# Redesigning a minibinder for the RecR Toprim domain

The target is the Toprim domain of recombination protein RecR from Prochlorococcus marinus.

Target sequence: KLICVVAETKDLLALERAREFKGVYHVIGGLISPMDSVGPELLEIRSLVERVSKSEIDEIILALTPSVEGDTTSLYIGKLLAPFTKVTRIAYGLP

Starting binder: QEELPLPASEDGEDALRFYLRQDGNVVTVTTRVRNFSFDRTFVGPDARRNAERYARTLYRFYVQ

Backbone model:
């Protein structure tokens, strides 16, 4: 099983339009941003961990924008999920 | 390839590490924590400076 992690529902819709992914999605609702006072506790990351721990997930694919916020969020999730499953990242949202 | 010297954030494999590789005006930063990593590429005459600034900013956000 594959889970693709995206920041917002619009990102899910864009990836579905491209028809390149065969799996399920997890929308975290934003990105870690100290400037906006958004820490990981405000995002659906705990629910992602629970989902991965309760299911046989083969790979988590991070589809977060290549920005400092997206990179920070990717590192946090990557570190957190590394004990459970394979974590990879795709380039998404490039200008 | 060289590793940027940033303050220790964690011990061992939990530490956030940055590796730079430069080829002319192209600098690639590899960011790694545990077995997870990704690359970011900077191009142009300021590529090295921009790559180092990026790494320091990302480190600040991560260790908040």
């Amino acid at each position: 099983k594959l889970i693709c992690v995206v920041a917002e529902t619009k990102d899910l819709l864009a990836l579905e339009r491209a028809r390149e992914f065969k799996g399920v999605y997890h929308v975290i609702g934003g990105l870690i941003s100290p400037m906006d006072s958004v820490g990981p506790e405000l995002l659906e990351i705990r629910s992602l961990v629970e989902r991965v721990s309760k299911s046989e997930i083969d790979e988590i694919i991070l589809a977060l924008t290549p920005s400092v916020e997206g990179d920070t969020t990717s590192l946090y999730i990557g570190k957190l999920l590394a004990p459970f499953t394979k974590v990879t990242r795709i380039a998404y949202g490039l200008p | 390839q060289e590793e940027l010297p940033l303050p220790a954030s964690e011990d061992g494999e939990d530490a956030l590490r940055f590796y730079l590789r430069q080829d002319g005006n192209v600098v690639t930063v590899t960011t790694r924590v545990r077995n997870f990593s990704f690359d970011r590429t900077f191009v142009g005459p300021d590529a090295r400076r921009n790559a180092e600034r990026y790494a320091r900013t990302l480190y600040r956000f991560y260790v908040q």

All structures here, and all verdicts on how a change affects binding, are computed rather than measured.

## 1. Position 36

Problem: What happens with glutamate in place of Phe36, on the binder's third strand?

Solution: The design ranks about the same, so the starting binder remains the template, the design on which changes are made. Phe36 lies against the target's Leu62, Ser74, Leu75, Gly78, Val87, Thr88 and Arg89, whereas glutamate only grazes Val87. The binder also shifts, bringing its Arg40 against target Ser67 and its Phe61 against target Ile32, which may offset the lost ring.

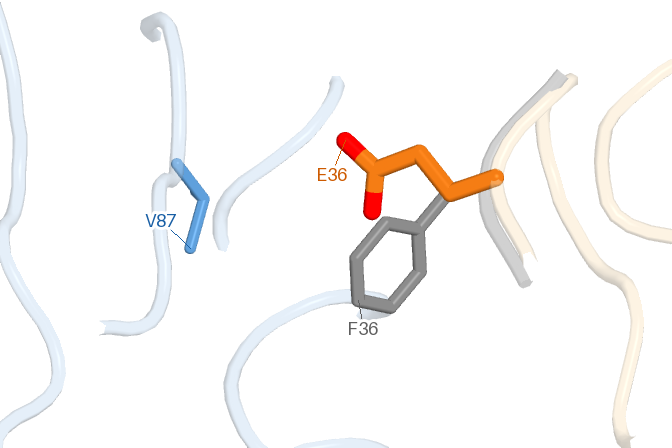
Glutamate (orange) in place of Phe36 (gray), with target Val87 in blue and the old binder overlaid on the new pose. Here and below, any dashes link polar atoms that lie close in one sampled model; the text counts only contacts that most of the models share.

## 2. Positions 35 and 58

Problem: How does the binder fare with methionine in place of both Asn35, in a loop, and Leu58, in its helix?

Solution: It ranks lower, and the template stands. Met35 loses asparagine's faint contact with target Ala82. Met58 keeps leucine's contacts with target Asp71, Thr72 and Leu75 and adds Val68, while binder Phe38 parts from target Arg89. A long, flexible side chain may fit poorly at 58, but either change could be responsible.

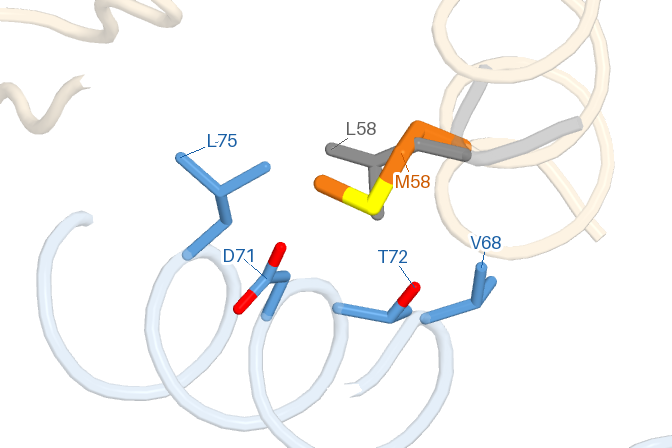
Methionine in place of Leu58, with target Val68, Asp71, Thr72 and Leu75.

## 3. Positions 10 and 58

Problem: What about lysine in place of the binder's loop residue Glu10, with valine in place of Leu58?

Solution: The pair is predicted to stabilize the complex, and this design becomes the template. Lys10 gives up a salt bridge to target Lys79. Val58 touches target Val68 instead of Asp71, Thr72 and Leu75, and binder Val33 now reaches that leucine. The smaller side chain may let its neighbors settle against the target helix.

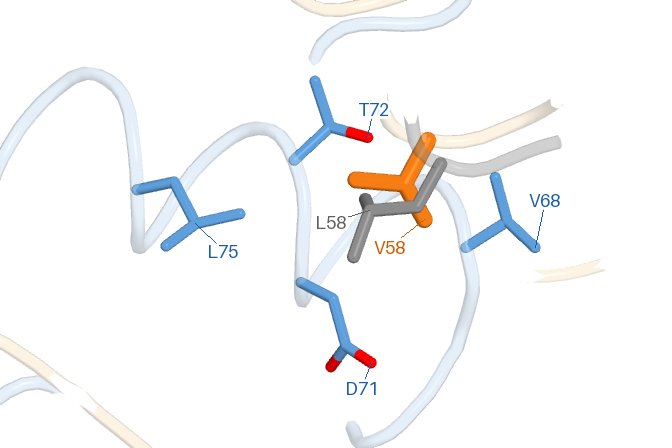
Valine in place of Leu58, with target Val68, Asp71, Thr72 and Leu75.

## 4. Positions 61 and 62

Problem: Near the end of the binder's helix, what comes of alanine in place of Phe61 and phenylalanine in place of Tyr62?

Solution: The ranking hardly moves, and neither change is kept. Alanine retains target Pro34 and Thr72 but cannot reach Val68 or Glu69. Phe62 stays on target Leu75 and loses Tyr76. The missing contacts appear dispensable in this combination.

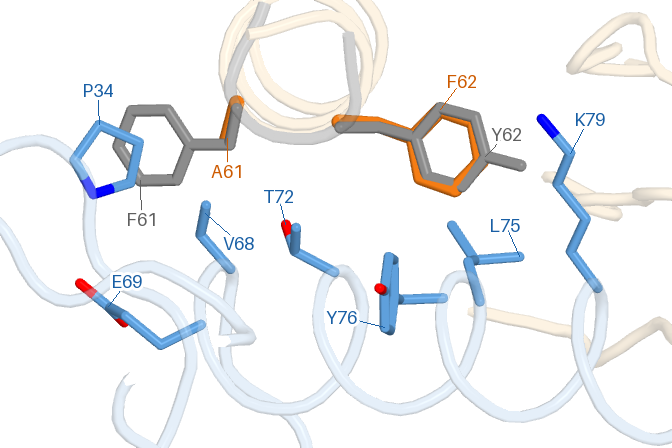
Alanine in place of Phe61 and phenylalanine in place of Tyr62, with target residues including Pro34, Thr72, Leu75 and Tyr76.

## 5. Position 38

Problem: What does lysine in place of Phe38 do on the binder's third strand?

Solution: It ranks far lower and is dropped. Like phenylalanine, lysine lies against target Asp71, Leu75 and Arg89, and it even forms a salt bridge with Asp71. However, its positive charge sits close to that of Arg89. This repulsion, along with the cost of burying a charge beside a leucine, probably outweighs the new bridge.

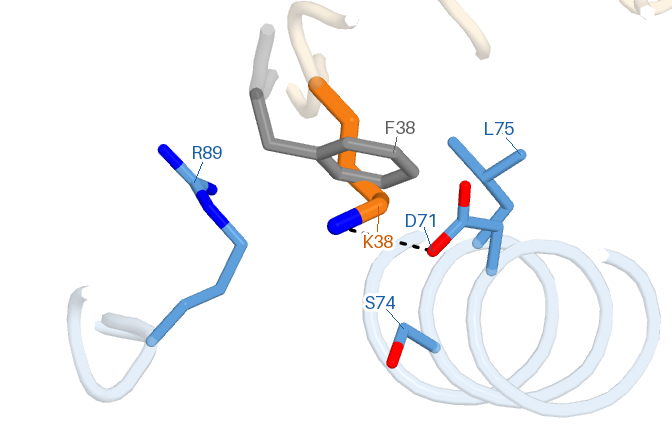
Lysine in place of Phe38, with target Asp71, Ser74, Leu75 and Arg89.

## 6. Positions 38 and 61

Problem: How does the binder respond to valine in place of Phe38 and alanine in place of Phe61?

Solution: The design ranks roughly level with the template, which stays. Val38 keeps target Asp71 and Leu75 but loses Arg89, and Ala61 again lets go of target Val68 and Glu69. Binder Tyr62 gains a hydrogen bond to target Lys79. Neither ring seems essential when small nonpolar groups replace them.

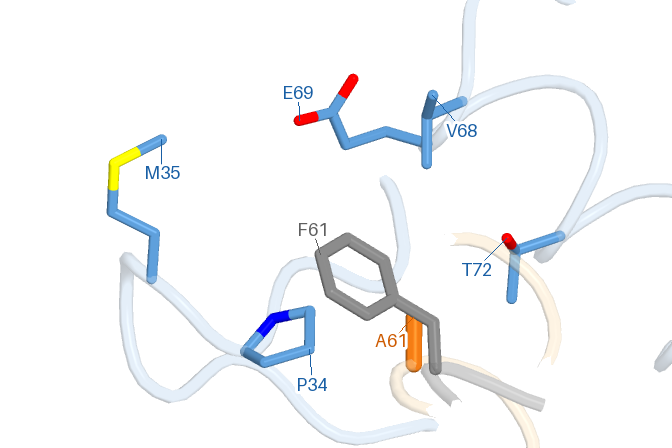
Alanine in place of Phe61, with target Pro34, Met35, Val68, Glu69 and Thr72.

## 7. Position 58

Problem: What if the binder returns to leucine in place of Val58, while keeping Lys10?

Solution: The reversal is expected to hurt, so valine stays. Leucine trades target Val68 for Asp71, Thr72 and Leu75, but binder Val33 loses target Leu75 and binder Phe36 loses target Arg89. This isolates valine as the favored residue of the two, perhaps because extra bulk holds the binder's strands away from the target.

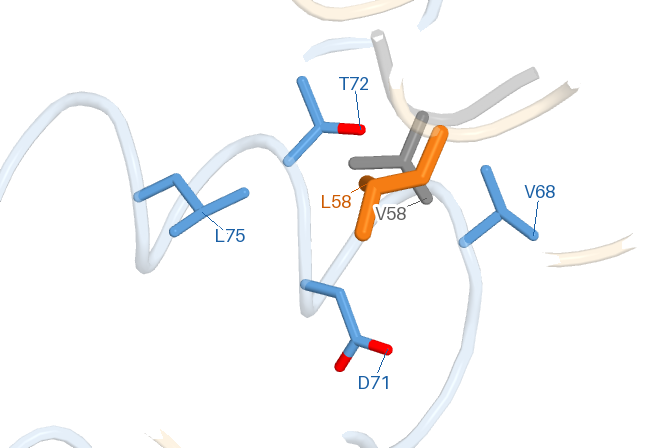
Leucine in place of Val58, with target Val68, Asp71, Thr72 and Leu75.

## 8. Positions 58 and 62

Problem: What follows when the binder's helix carries both leucine in place of Val58 and tryptophan in place of Tyr62?

Solution: This design ranks lower and is set aside. Leu58 adds target Asp71 and Thr72 to the Val68 contact, and Trp62 adds target Lys79 to Leu75 and Tyr76. Binder Lys10 also comes near the like charge of Lys79. Since leucine alone already ranks lower, tryptophan cannot be singled out for blame.

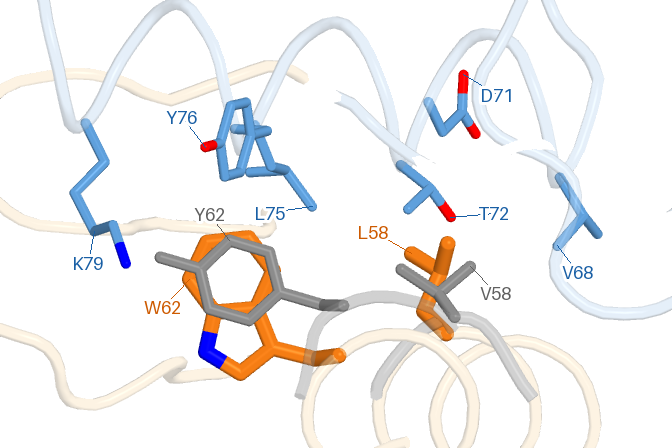
Tryptophan in place of Tyr62 and leucine in place of Val58, with target Val68, Asp71, Thr72, Leu75, Tyr76 and Lys79.

## 9. Positions 31 and 38

Problem: On the binder's second and third strands, what is the effect of alanine in place of Thr31 and valine in place of Phe38?

Solution: Together they are expected to help, and both enter the template. The smaller residues keep their predecessors' partners: target Leu75 for Ala31, and target Asp71, Leu75 and Arg89 for Val38. Binder Val58 gains target Thr72. Less bulk around Leu75 may allow a closer fit, though the credit belongs to the pair.

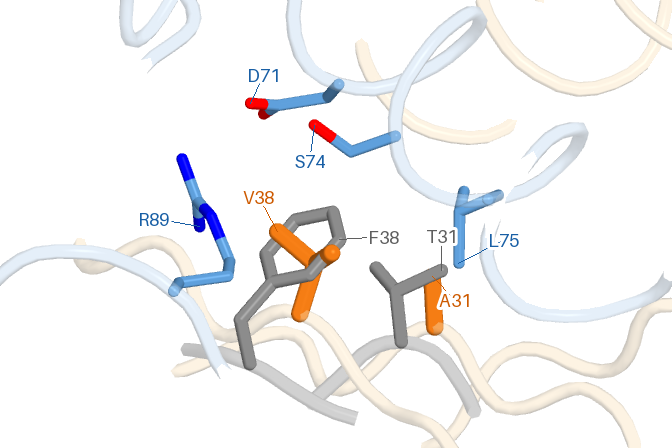
Valine in place of Phe38 and alanine in place of Thr31, with target Asp71, Ser74, Leu75 and Arg89.

## 10. Position 63

Problem: How does asparagine in place of Val63, in the binder's helix, compare?

Solution: It ranks higher and joins the template. Neither residue makes lasting contact with the target, so the contacts do not explain the gain. A polar side chain may simply suit the end of this helix better.

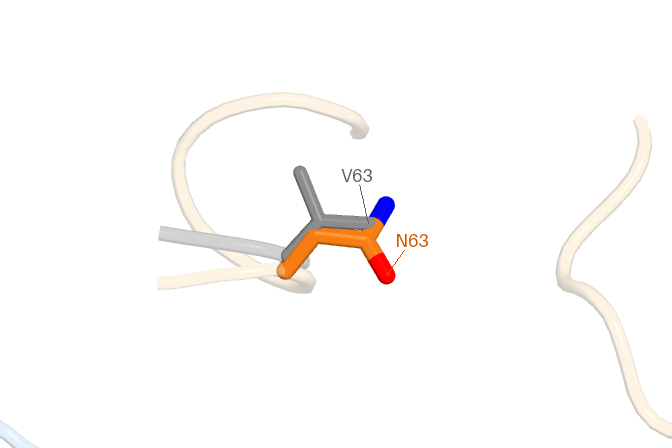
Asparagine in place of Val63, with no target residue near enough to show.

## 11. Positions 61 and 62

Problem: Where does a binder with asparagine in place of Phe61 and phenylalanine in place of Tyr62 land?

Solution: It ranks about even, leaving the template unchanged. Of the ring's target partners, Pro34, Val68, Glu69 and Thr72, asparagine keeps only Pro34. Phe62 holds target Leu75 and Tyr76 and adds Lys79. Again, broad contact from position 61 looks optional.

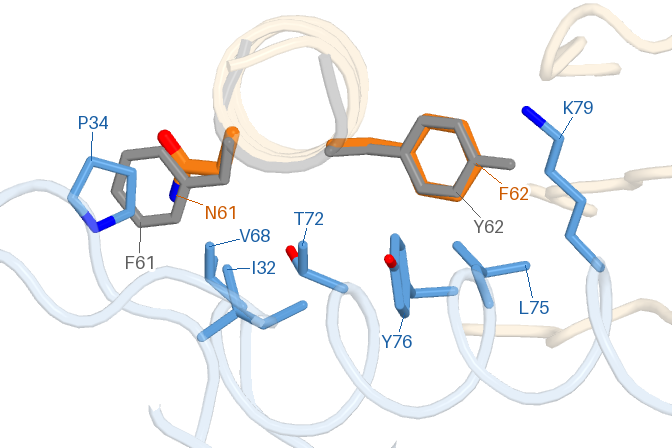
Asparagine in place of Phe61 and phenylalanine in place of Tyr62, with target residues including Pro34, Leu75, Tyr76 and Lys79.

## 12. Position 61

Problem: What does methionine in place of the binder's Phe61 do on its own?

Solution: The change is predicted to be neutral and is not adopted. Methionine covers the same target residues, Pro34, Val68, Glu69 and Thr72, suggesting that a flexible nonpolar chain can stand in for the ring.

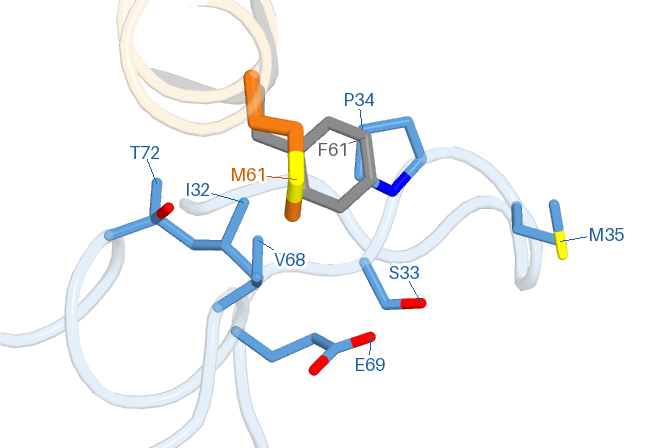
Methionine in place of Phe61, with target residues including Pro34, Val68, Glu69 and Thr72.

## 13. Positions 16 and 54

Problem: What results from aspartate in place of Leu16, in a binder loop, and glutamine in place of Tyr54, in its helix?

Solution: The design ranks far lower and is discarded. In the template, Leu16 rests on target Leu75, while Tyr54 lies against target Val68 and Asp71 and hydrogen bonds to the latter. The altered binder cannot be placed reliably, so its contacts are unknown. Losing nonpolar cover is a plausible cause, through either change or both.

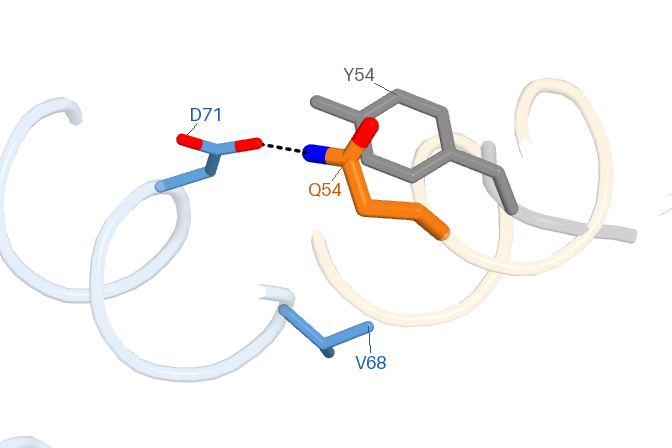
Glutamine in place of Tyr54, with target Val68 and Asp71.

## 14. Position 61

Problem: How does leucine in place of the binder's Phe61 fare?

Solution: It is predicted to destabilize the complex, so Phe61 stays. Leucine keeps target Pro34 and Thr72 but loses Val68 and Glu69. Alanine loses the same partners in paired designs that hold their rank, so that loss is an incomplete explanation. Leucine's branched shape may disturb its neighbors: binder Tyr54 no longer rests against target Asp71, and binder Gln64 leaves target Pro34.

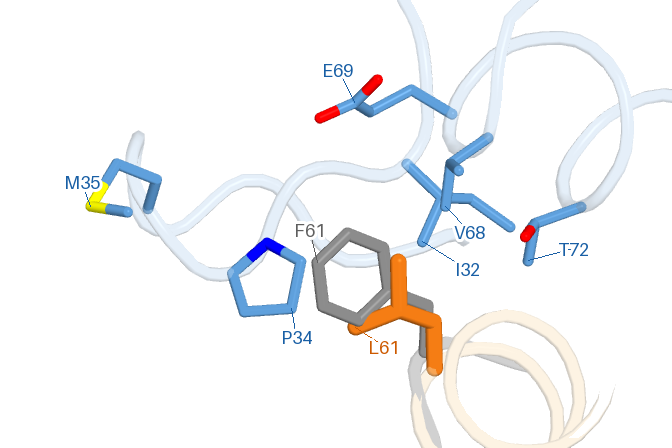
Leucine in place of Phe61, with target residues including Pro34, Val68, Glu69 and Thr72.

## 15. Position 61

Problem: And what about glutamine in place of the binder's Phe61?

Solution: The ranking is essentially unchanged, and the template is retained. Glutamine touches only target Pro34, giving up Val68, Glu69 and Thr72. It touches less than leucine yet fares better, so neither hydrophobicity nor extent of contact accounts for this position's preferences.

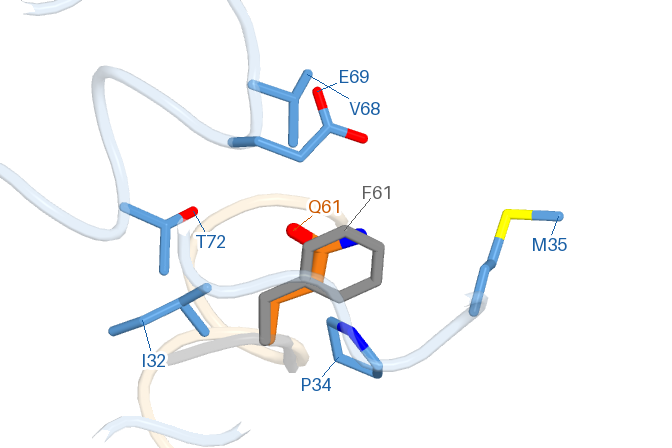
Glutamine in place of Phe61, with target residues including Pro34, Val68, Glu69 and Thr72.

## 16. Positions 31 and 62

Problem: What happens to the binder with serine in place of Ala31 and phenylalanine in place of Tyr62?

Solution: The combination is expected to hurt and is not kept. Ser31 still meets target Leu75, and Phe62 adds target Lys79, which loses a salt bridge to binder Asp11. Phe62 appears in earlier neutral pairs, so suspicion falls on serine's hydroxyl beside the nonpolar Leu75, although that change is not isolated.

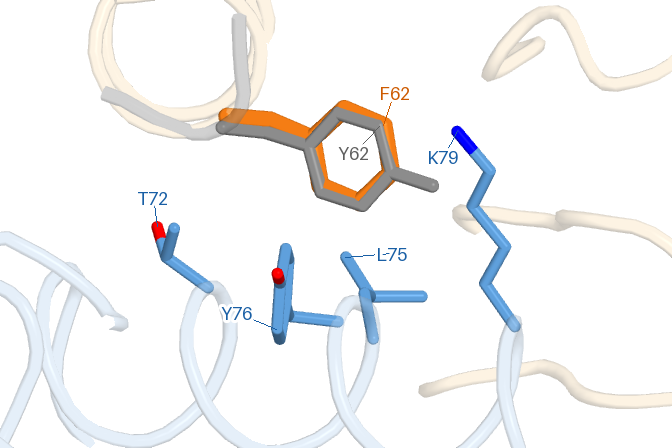
Phenylalanine in place of Tyr62, with target Thr72, Leu75, Tyr76 and Lys79.

## 17. Positions 37 and 64

Problem: What comes of aspartate in place of Ser37, on the binder's third strand, and glycine in place of its terminal Gln64?

Solution: The design ranks alongside the template and does not replace it. Like serine, aspartate only brushes target Arg89, forming no salt bridge despite the opposite charges. Glycine loses glutamine's contact with target Pro34. Both positions seem peripheral.

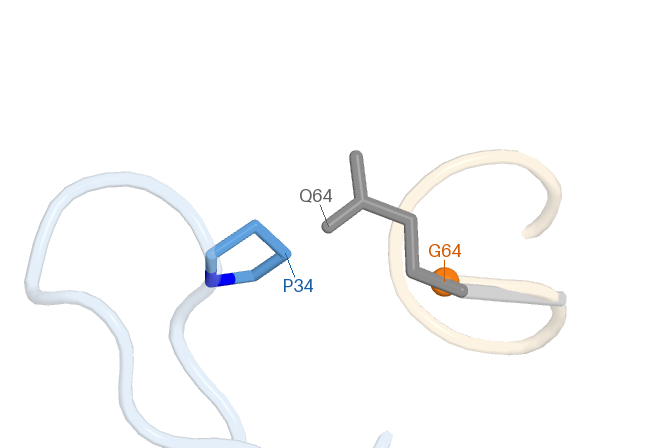
Glycine in place of Gln64, with target Pro34.

## 18. Positions 35 and 37

Problem: How does the binder do with histidine in place of Asn35 and glutamate in place of Ser37?

Solution: The pair is expected neither to help nor to hurt, and the template stands. Asn35 and Ser37 only skim target Ala82 and Arg89, respectively, and their replacements make no consistent contact. There is probably little here to lose.

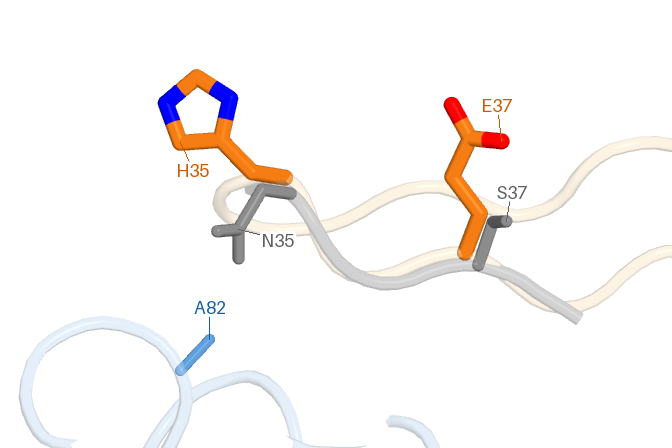
Glutamate in place of Ser37 and histidine in place of Asn35, with target Ala82.

## What this target wants

The best binder is design 10, which ranks far higher than the start and has a confidently predicted interface. It carries Lys10, Ala31, Val38, Val58 and Asn63.

Final binder: QEELPLPASKDGEDALRFYLRQDGNVVTVTARVRNFSVDRTFVGPDARRNAERYARTVYRFYNQ

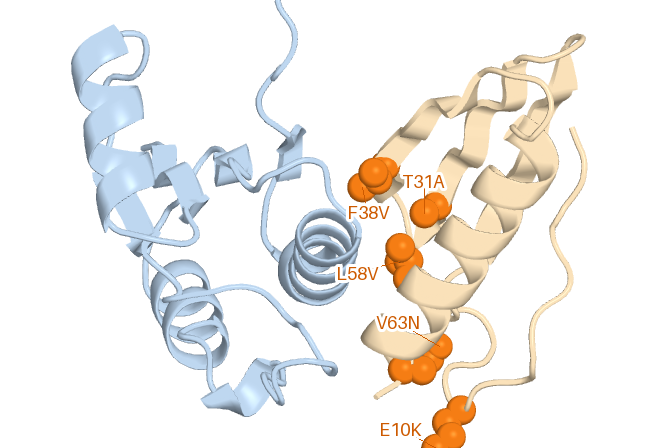
The whole final complex, with the target pale blue, the binder pale orange and side chains that differ from the start as orange spheres.

The predictions favor nonpolar cover around target Leu75, supplied by binder Leu16, Ala31, Val33, Phe36, Val38 and Tyr62. Compact side chains do well: valine outranks leucine at binder position 58, facing target Val68 and Thr72, and Ala31 with Val38 is favored as a pair.

Polar contacts border this patch in the model. Binder Arg40 forms a salt bridge with target Asp71 and a hydrogen bond to the backbone of target Pro66, while binder Tyr54 hydrogen bonds to the same aspartate. Target Lys79 pairs with binder Asp11, and its backbone hydrogen bonds to binder Arg34. None of these binder residues is tested alone.

The large rings at binder positions 36 and 61 matter less than their contacts suggest. Position 36 tolerates glutamate with a shifted pose, and 61 accepts methionine or glutamine. Away from the interface, asparagine is favored over valine at 63.

The predictions argue against lysine at 38, leucine at 58 or 61, Ser31 combined with Phe62, and Asp16 combined with Gln54. Overall, they favor a close, uncharged fit against the target helix around Leu75, with Leu16 and Tyr54 retained and the salt bridges at its rim.